The target is a YopX domain-containing protein from Thalassavirus, and the sequence shown may be just one domain of it. The site is a patch of β-strands with a loop alongside, and the binder is a nanobody.

Target sequence: MKNFECVITSTQPDKYGNVITKEALEKFVGQSKHVYNSFDFSKPPVGMVQHTEIKGDMLIGRGTICDEFLEINDAFFVAPSFLIIKEGEENGHSVYEELEVMDYGLVLDHSDECATPIKEIK

Starting nanobody: QVQLVESGGGLVQAGGSLRLSCAASESLSSNYNVGWFRQAPGPEREFVATIRLADGKAYYRNSVKGRFTISRDNAKNTVYLQMNNMKPEDTAVYYCAAGDMGYGTFSEKAEYWGQGTQVTVSS

Computed backbone of the complex, before any changes:
């Protein structure tokens, strides 16, 4: 297990035009959740997001991940899995106003273009 | 194609109980959430409860916590919603839905939907 950091997601529109509001994004702060390869919850987690904070419009995550996922630079992203508790609509796309955090997935393609790949720290 | 069929809706007095069933026509992948939305008169469906098929983890709307219980029987491809201590505000059409475990997993964008079952709670 090695330490990683990344931008998990943001309040900017994703590739489909959907938006997480700042209030909804704050739900992710202070929660520790597992990371599952490709959102496959039937298999053991490959890591954990242990610390979260918001900087500007971005959710920053830090935690631990299996070493193999850090061997190829800039390959893997951490994406959230969440329930939509309250949803609005703006200009034909969803606005997620209240969420409940489930867990995270390790993915090769992230719909939020502000997300950054995992990078080893410390 | 997976078809979802709800059953168990009906009329119940306030304080009463009702159990909804959602039967899937075939086995769903363990990567699915299955659960319930409801729609009272008005434009918006609201989340009620969901169960993650891979590990049976359940999530509830705050207003139903402690009153409703979601469960699964994988051998029967069926998910149940036990609704206890029902209130008039629980009156709605209840929809079973099944969605993949990606982000936004349990939303109006779920892949499979039932046709709905009416639940009416009289005061």
């Amino acid at each position: 297990m090695k330490n990683f950091e990344c931008v998990i997601t943001s309040t900017q529109p994703d590739k489909y035009g959907n938006v997480i509001t700042k209030e909804a994004l704050e739900k992710f702060v202070g929660q520790s959740k597992h990371v599952y390869n490709s959102f496959d919850f039937s298999k053991p987690p490959v890591g954990m997001v242990q610390h979260t904070e918001i900087k500007g419009d971005m959710l920053i995550g830090r935690g631990t991940i299996c070493d193999e996922f850090l061997e190829i630079n800039d390959a893997f992203f951490v994406a959230p899995s969440f329930l939509i508790i309250k949803e609005g609509e703006e200009n034909g796309h969803s606005v997620y106003e209240e969420l409940e955090v489930m867990d995270y997935g390790l993915v090769l393609d992230h719909s939020d273009e502000c997300a950054t790949p995992i990078k080893e720290i410390k | 194609q997976v078809q979802l069929v709800e059953s168990g809706g009906g009329l119940v007095q306030a304080g009463g109980s009702l159990r909804l069933s959602c039967a899937a026509s075939e086995s769903l992948s363990s990567n699915y959430n299955v659960g319930w939305f409801r729609q009272a008169p008005g434009p918006e469906r609201e989340f009620v409860a969901t169960i993650r098929l891979a590990d049976g983890k359940a999530y509830y709307r705050n207003s139903v916590k402690g009153r409703f219980t979601i469960s699964r029987d994988n051998a029967k491809n069926t998910v149940y919603l036990q609704m206890n201590n029902m209130k008039p505000e629980d009156t709605a059409v209840y929809y079973c839905a099944a969605g993949d475990m990606g982000y936004g997993t349990f939303s109006e964008k779920a892949e499979y939907w039932g046709q709905g079952t009416q639940v009416t709670v009289s005061s």

Numbering is sequential along each chain, with no antibody scheme. The site includes the target's strand residues P80 to I85 and E100 to D103, plus the loop from S38 to S42. At the start, the nanobody's framework F47, CDR2 T50 and CDR3 F106 gather around target L83. Its R52 pairs with target D103 and, along with A54 and M101, lies against target F41.

Nothing here is measured in a lab: the structures are computed, and so is every effect. Each round mutates the incumbent, the best design so far, and is judged against it.

## Round 1

N33D + M101A comes out ahead in the prediction and becomes the incumbent. In CDR3, M101 lay against target F41 and M102, and the alanine keeps only F41. CDR1 position 33 just grazes target M102 before and after. Meanwhile the nanobody's N31 gains hydrogen bonds to the backbone of target F39 and F41. Removing methionine's bulk may let CDR1 settle onto that loop, though this round cannot separate the two mutations.

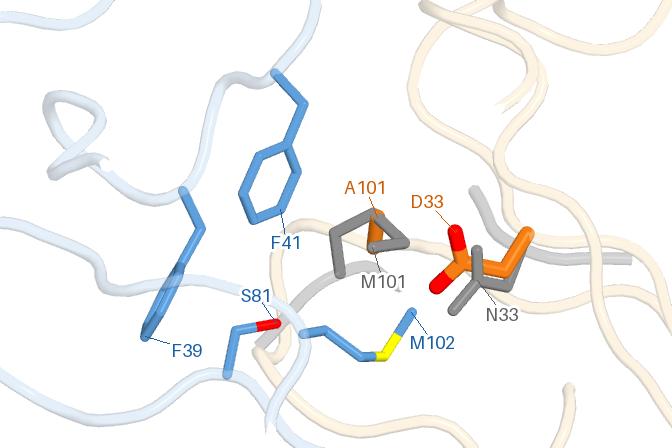
M101A + N33D with target F39, F41, S81 and M102; old side chains are gray, new ones orange and target residues blue. In every panel, a dashed line is a polar contact in that particular model; the description keeps to bonds found in a majority of the models.

## Round 2

With Y103R + T105V + E111D, the design again moves ahead in the prediction, and all three CDR3 mutations are kept. T105 touched target F82, while valine reaches both F82 and I84. Trading a hydroxyl for a methyl plausibly suits these hydrophobic neighbors. The nanobody's R103 only brushes target F39, where the tyrosine had no stable contact by this stage, and position 111 makes none either way. Valine is the likeliest contributor, but it is not isolated.

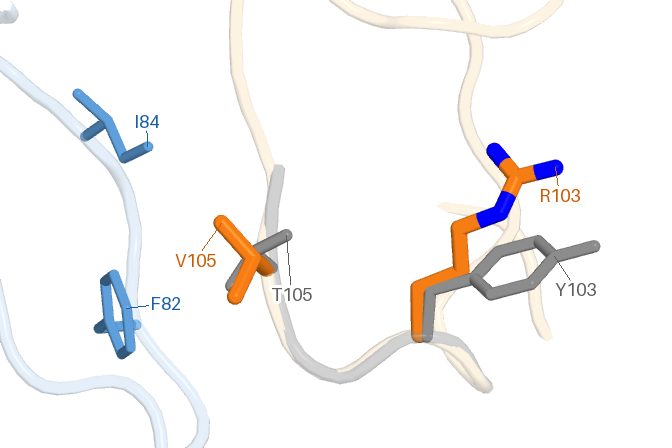
T105V + Y103R with target F82 and I84.

## Round 3

E108R falls far behind in the prediction. The CDR3 glutamate has no stable contact with the target, yet the arginine variant cannot be placed reliably. The contacts don't explain this; the charge reversal may disturb the loop's shape or the local electrostatics.

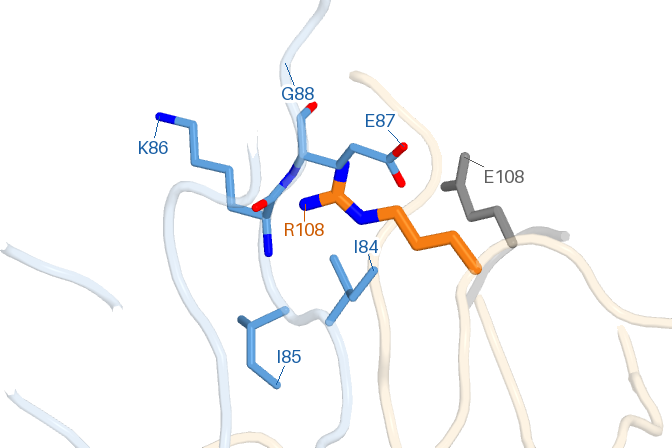
E108R laid onto the incumbent's pose, near target I84, K86 and E87.

## Round 4

G104I + V105M + F106I comes out far behind in the prediction. In the incumbent, this CDR3 stretch pairs with the target like an extra β-strand: the G104 backbone bonds to target S81 and F82, and the F106 backbone to F82 and I84. The variant sits differently, with I104 and M105 making no lasting contact and I106 meeting target F69 instead. The strand pairing is gone, though no single mutation can be blamed.

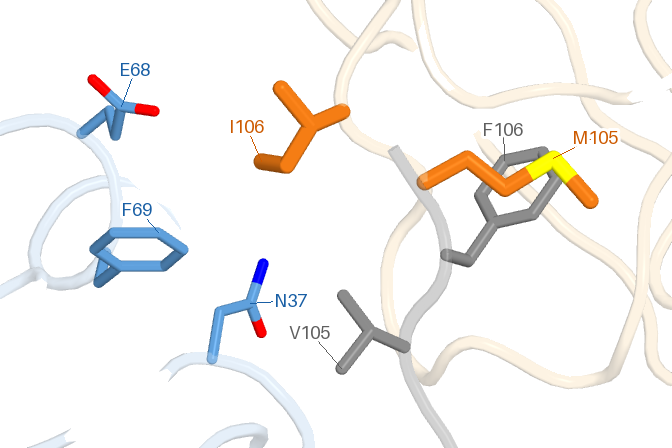
F106I + V105M with target N37, E68 and F69, the old binder laid onto the new pose.

## Round 5

Y59L + V105A lands far behind in the prediction, without a dependable binding mode. CDR2's Y59 rests on target L83 and M102 and hydrogen-bonds to the M102 backbone, which a leucine side chain cannot do. Alanine at 105 has less surface to offer target F82 and I84. Either loss could matter.

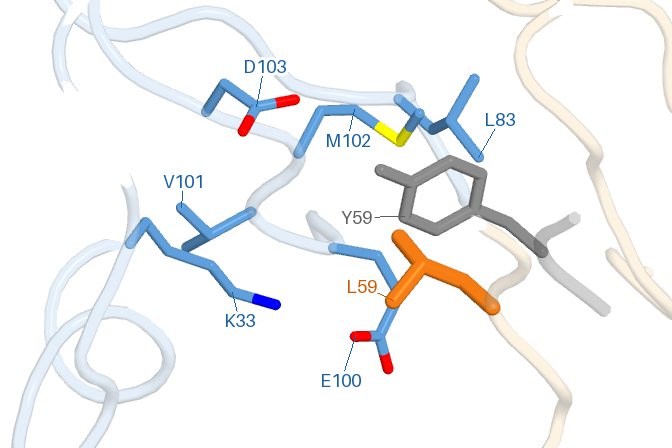
Y59L with target L83, V101, M102 and D103.

## Round 6

The prediction puts S30R + G104T far behind, and finds no convincing placement. CDR1's S30 only skims target S42, whereas G104 is bonded into the target's strand. A branched side chain in that close approach is the likelier problem, though the arginine is not cleared.

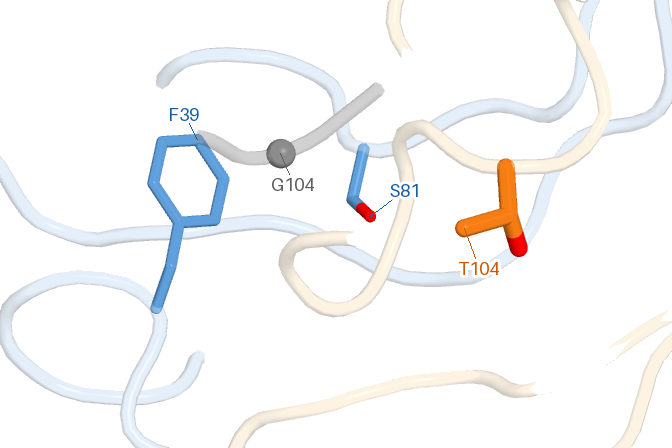
G104T laid onto the incumbent's pose, with target F39 and S81.

## Round 7

N31K + R52Y + S107M also comes out far behind in the prediction, its docking uncertain. Lysine lacks the short amide with which N31 holds the target's loop backbone. Tyrosine cannot reproduce R52's salt bridge to target D103, and methionine adds bulk where S107 meets target I84. Each is a plausible cause.

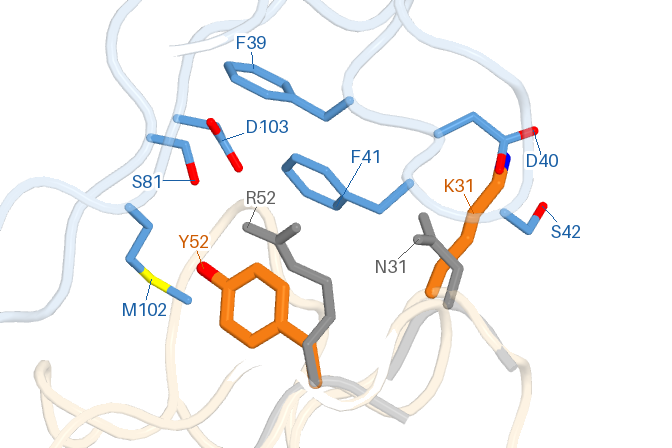
R52Y + N31K laid onto the incumbent's pose, with target F39, F41 and D103.

## Round 8

For A101K + G104F, the result is far behind in the prediction, with no trustworthy complex. Both mutations put large side chains where tiny CDR3 residues sit close to the target, A101 against F41 and G104 against S81 and F82. Crowding is a reasonable guess.

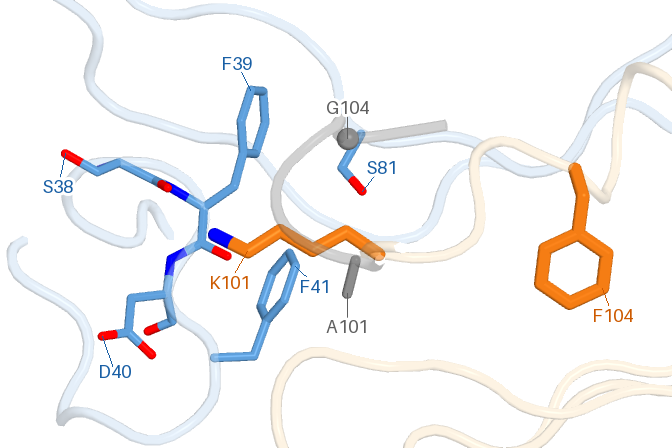
G104F + A101K laid onto the incumbent's pose, with target F39, F41 and S81.

## Round 9

R52S + A101G + G104D trails far behind in the prediction and has no well-defined pose. Serine gives up the charge that pairs with target D103, glycine removes the methyl touching target F41, and aspartate brings a charge into the strand pairing. Their separate effects are unknown.

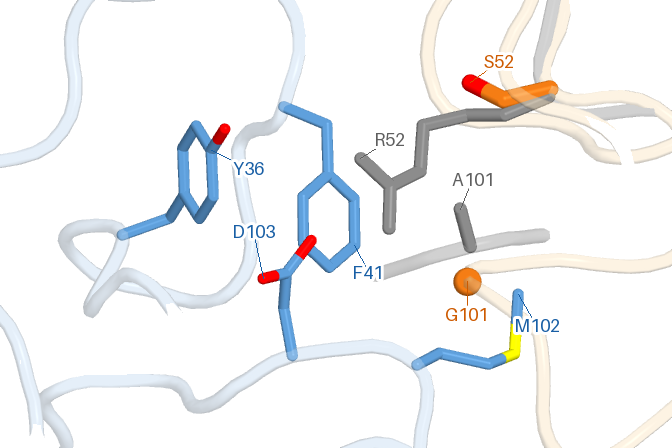
R52S + A101G laid onto the incumbent's pose, with target F41, M102 and D103.

## Round 10

S107L alone drops the design far behind in the prediction. The CDR3 serine lies against target I84, so leucine might seem a natural partner, but the complex no longer resolves with confidence. Perhaps there is room only for a small residue, which would also fit the methionine in round 7.

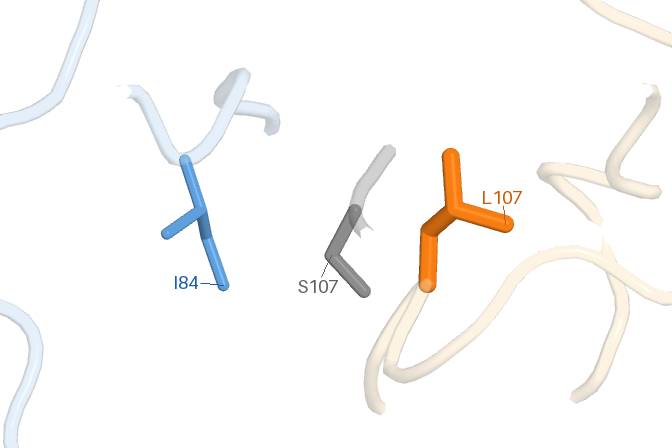
S107L laid onto the incumbent's pose, with target I84.

## Round 11

V105M comes out far behind in the prediction. Valine fits against target F82 and I84, while the methionine variant has no reliable placement. Being hydrophobic is evidently not enough: valine's compact, β-branched shape favors an extended strand, and methionine is longer and more flexible. This mutation could by itself account for round 4.

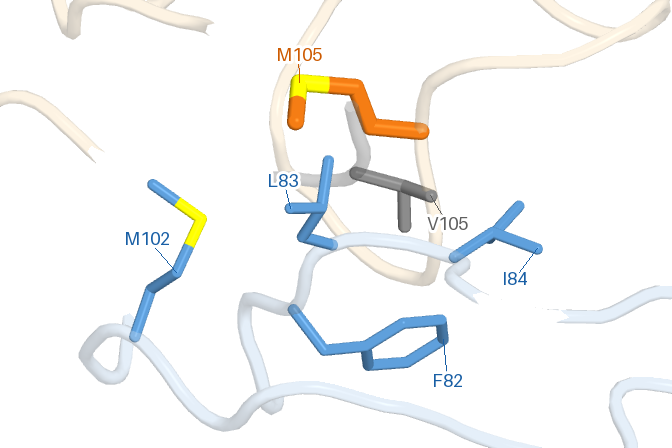
V105M with target F82, L83, I84 and M102.

## Round 12

D33N comes out ahead in the prediction, making this reversion the new incumbent. Either residue makes only glancing contact with target M102, so the contacts don't explain the gain, although a neutral amide may sit more easily there than a charge. The result suggests that M101A drove the improvement in round 1.

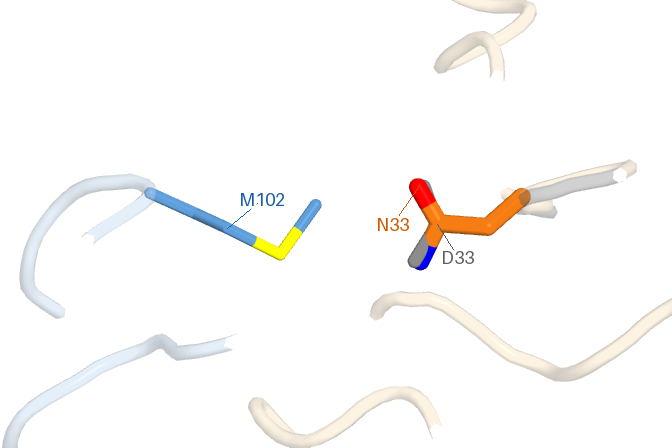
D33N with target M102.

## Round 13

R52I + F106Y ends up far behind in the prediction, with its position on the target unresolved. Isoleucine forfeits the salt bridge to target D103, and tyrosine adds a polar hydroxyl to the ring that lies on target L83. Every R52 replacement so far has fared badly, but always alongside other mutations.

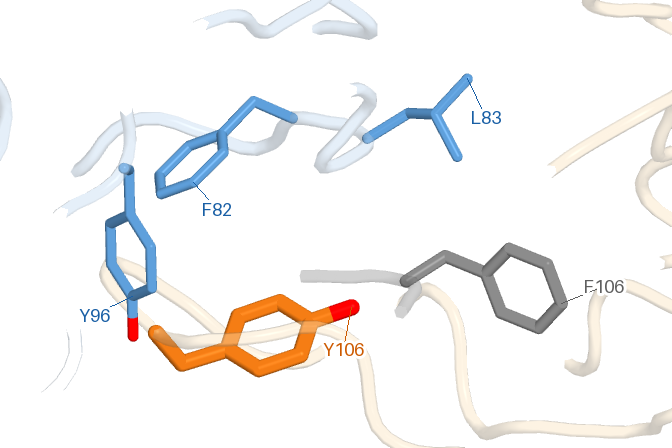
F106Y laid onto the incumbent's pose, with target F82, L83 and Y96.

## Round 14

A101N + V105T leaves the design far behind in the prediction. N101 loses alanine's contact with target F41, and T105 touches target S81 and F82 but no longer I84. The nanobody's R103 picks up contacts with target F39 and S81, while N31 loses its bonds to the target loop and G104 its backbone bond to F82. N31 also lacked those bonds when position 101 was methionine, hinting that a larger residue there holds CDR1 away.

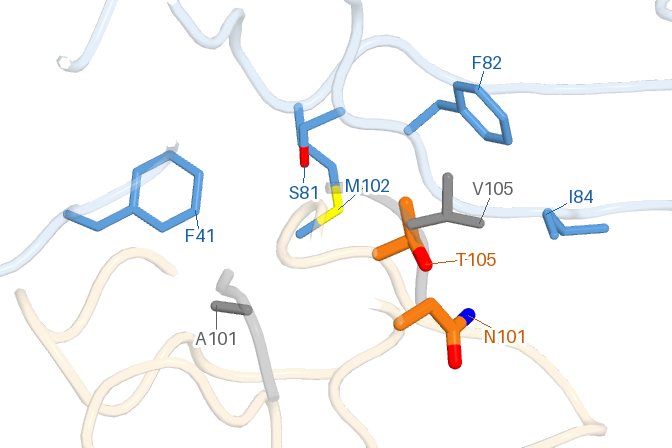
V105T + A101N with target F41, S81, F82 and I84.

## Round 15

In the prediction, A54F + K57H + A101T is far behind, and no credible pose emerges. CDR2's A54 nestles against target F41 and S42, and A101 also meets F41, so enlarging both may crowd that loop. K57 forms a salt bridge with target D103 in the incumbent, which a shorter, mostly neutral histidine is unlikely to keep.

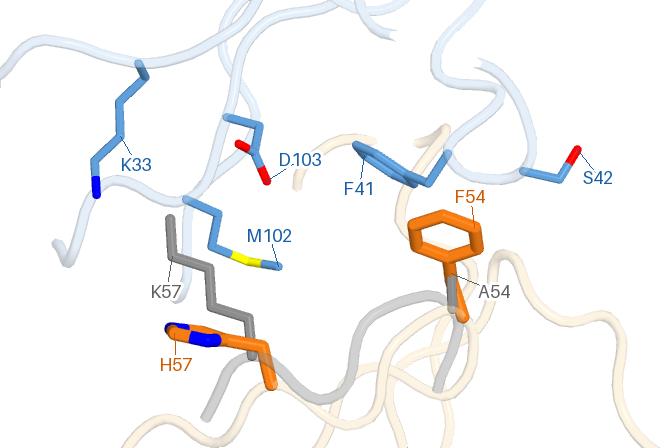
A54F + K57H with target F41, S42 and D103.

## Round 16

G102M + G104L comes out far behind in the prediction, again with uncertain docking. The nanobody's G102 lightly touches target S38 and F39, and G104 bonds to S81 and F82. These glycines may give CDR3 the clearance and backbone freedom to reach the target strand.

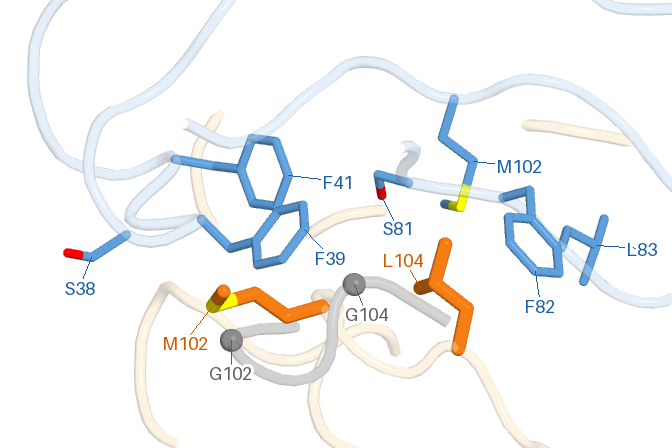
G104L + G102M laid onto the incumbent's pose, with target S38, F39, S81 and F82.

## Round 17

N31L slips far behind in the prediction and cannot be docked with confidence. Leucine is close to asparagine in size, but its side chain cannot hydrogen-bond to the backbone of target F39 and F41. As a lone mutation, it is good evidence that this CDR1 position needs its polar group.

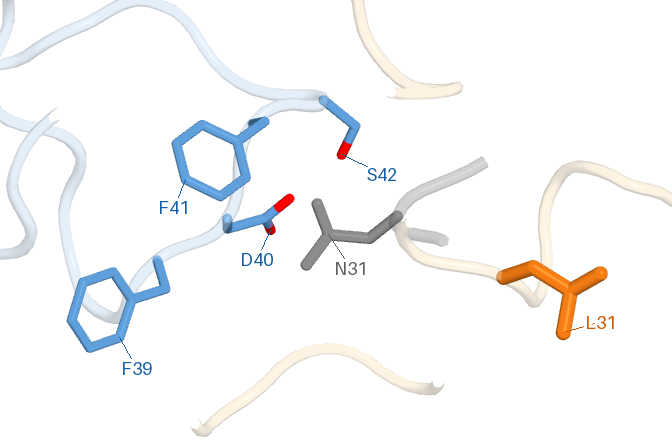
N31L laid onto the incumbent's pose, with target F39, D40 and F41.

## Round 18

N33I + G104A comes out far behind in the prediction. I33 makes fuller contact with target M102, but the nanobody's Y59 loses its bond to that residue's backbone. A104 now lies against target F82 and I84, as V105 did, and V105 takes on the role F106 has in the incumbent, bonding to their backbones and touching L83. CDR3 seems to have slipped by one residue. Even a methyl at 104 may be enough to shift it, though I33 could contribute.

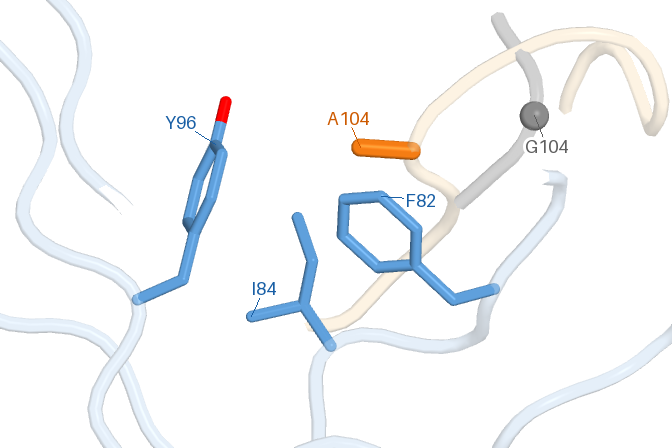
G104A with target F82, I84 and Y96, the old binder laid onto the new pose.

## What this target wants

The best design is the round 12 incumbent, carrying M101A + Y103R + T105V + E111D. It comes out far ahead of the start in the prediction, with a confidently modelled interface.

Final nanobody: QVQLVESGGGLVQAGGSLRLSCAASESLSSNYNVGWFRQAPGPEREFVATIRLADGKAYYRNSVKGRFTISRDNAKNTVYLQMNNMKPEDTAVYYCAAGDAGRGVFSEKADYWGQGTQVTVSS

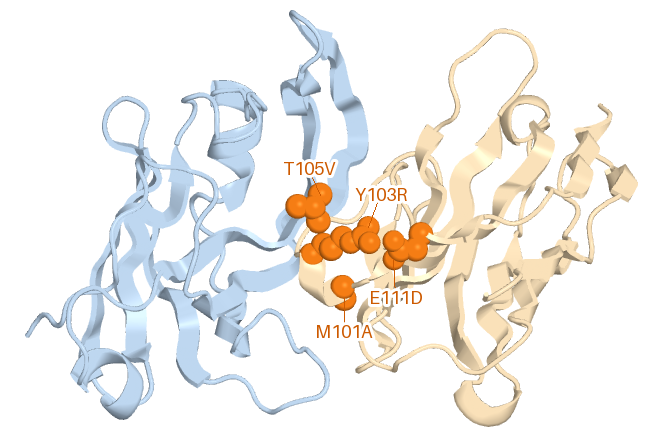
The whole final complex, with the target pale blue, the nanobody pale orange and the side chains that differ from the start as orange spheres.

The predictions favor a CDR3 that pairs backbone to backbone with target S81 to I84. That means glycine at 104, compact valine at 105, phenylalanine at 106 against target L83, and a small residue such as serine at 107. Framework F47 extends the hydrophobic contact over target L83 and I85.

At the target's F39 to S42 loop, they favor alanines at nanobody positions 54 and 101, with N31 bonding to the loop backbone. Target D103 is met by the positive charges of R52 and K57, and target M102 by the ring and hydroxyl of Y59. Neutral asparagine does better than aspartate at nanobody position 33.

The predictions disfavor added bulk at 105 or 107, leucine in place of N31, and charge reversal at 108, each shown by a single mutation. Replacing G104 or R52, or moving away from alanine at 101, also goes with large predicted losses, although only ever in combination with other mutations.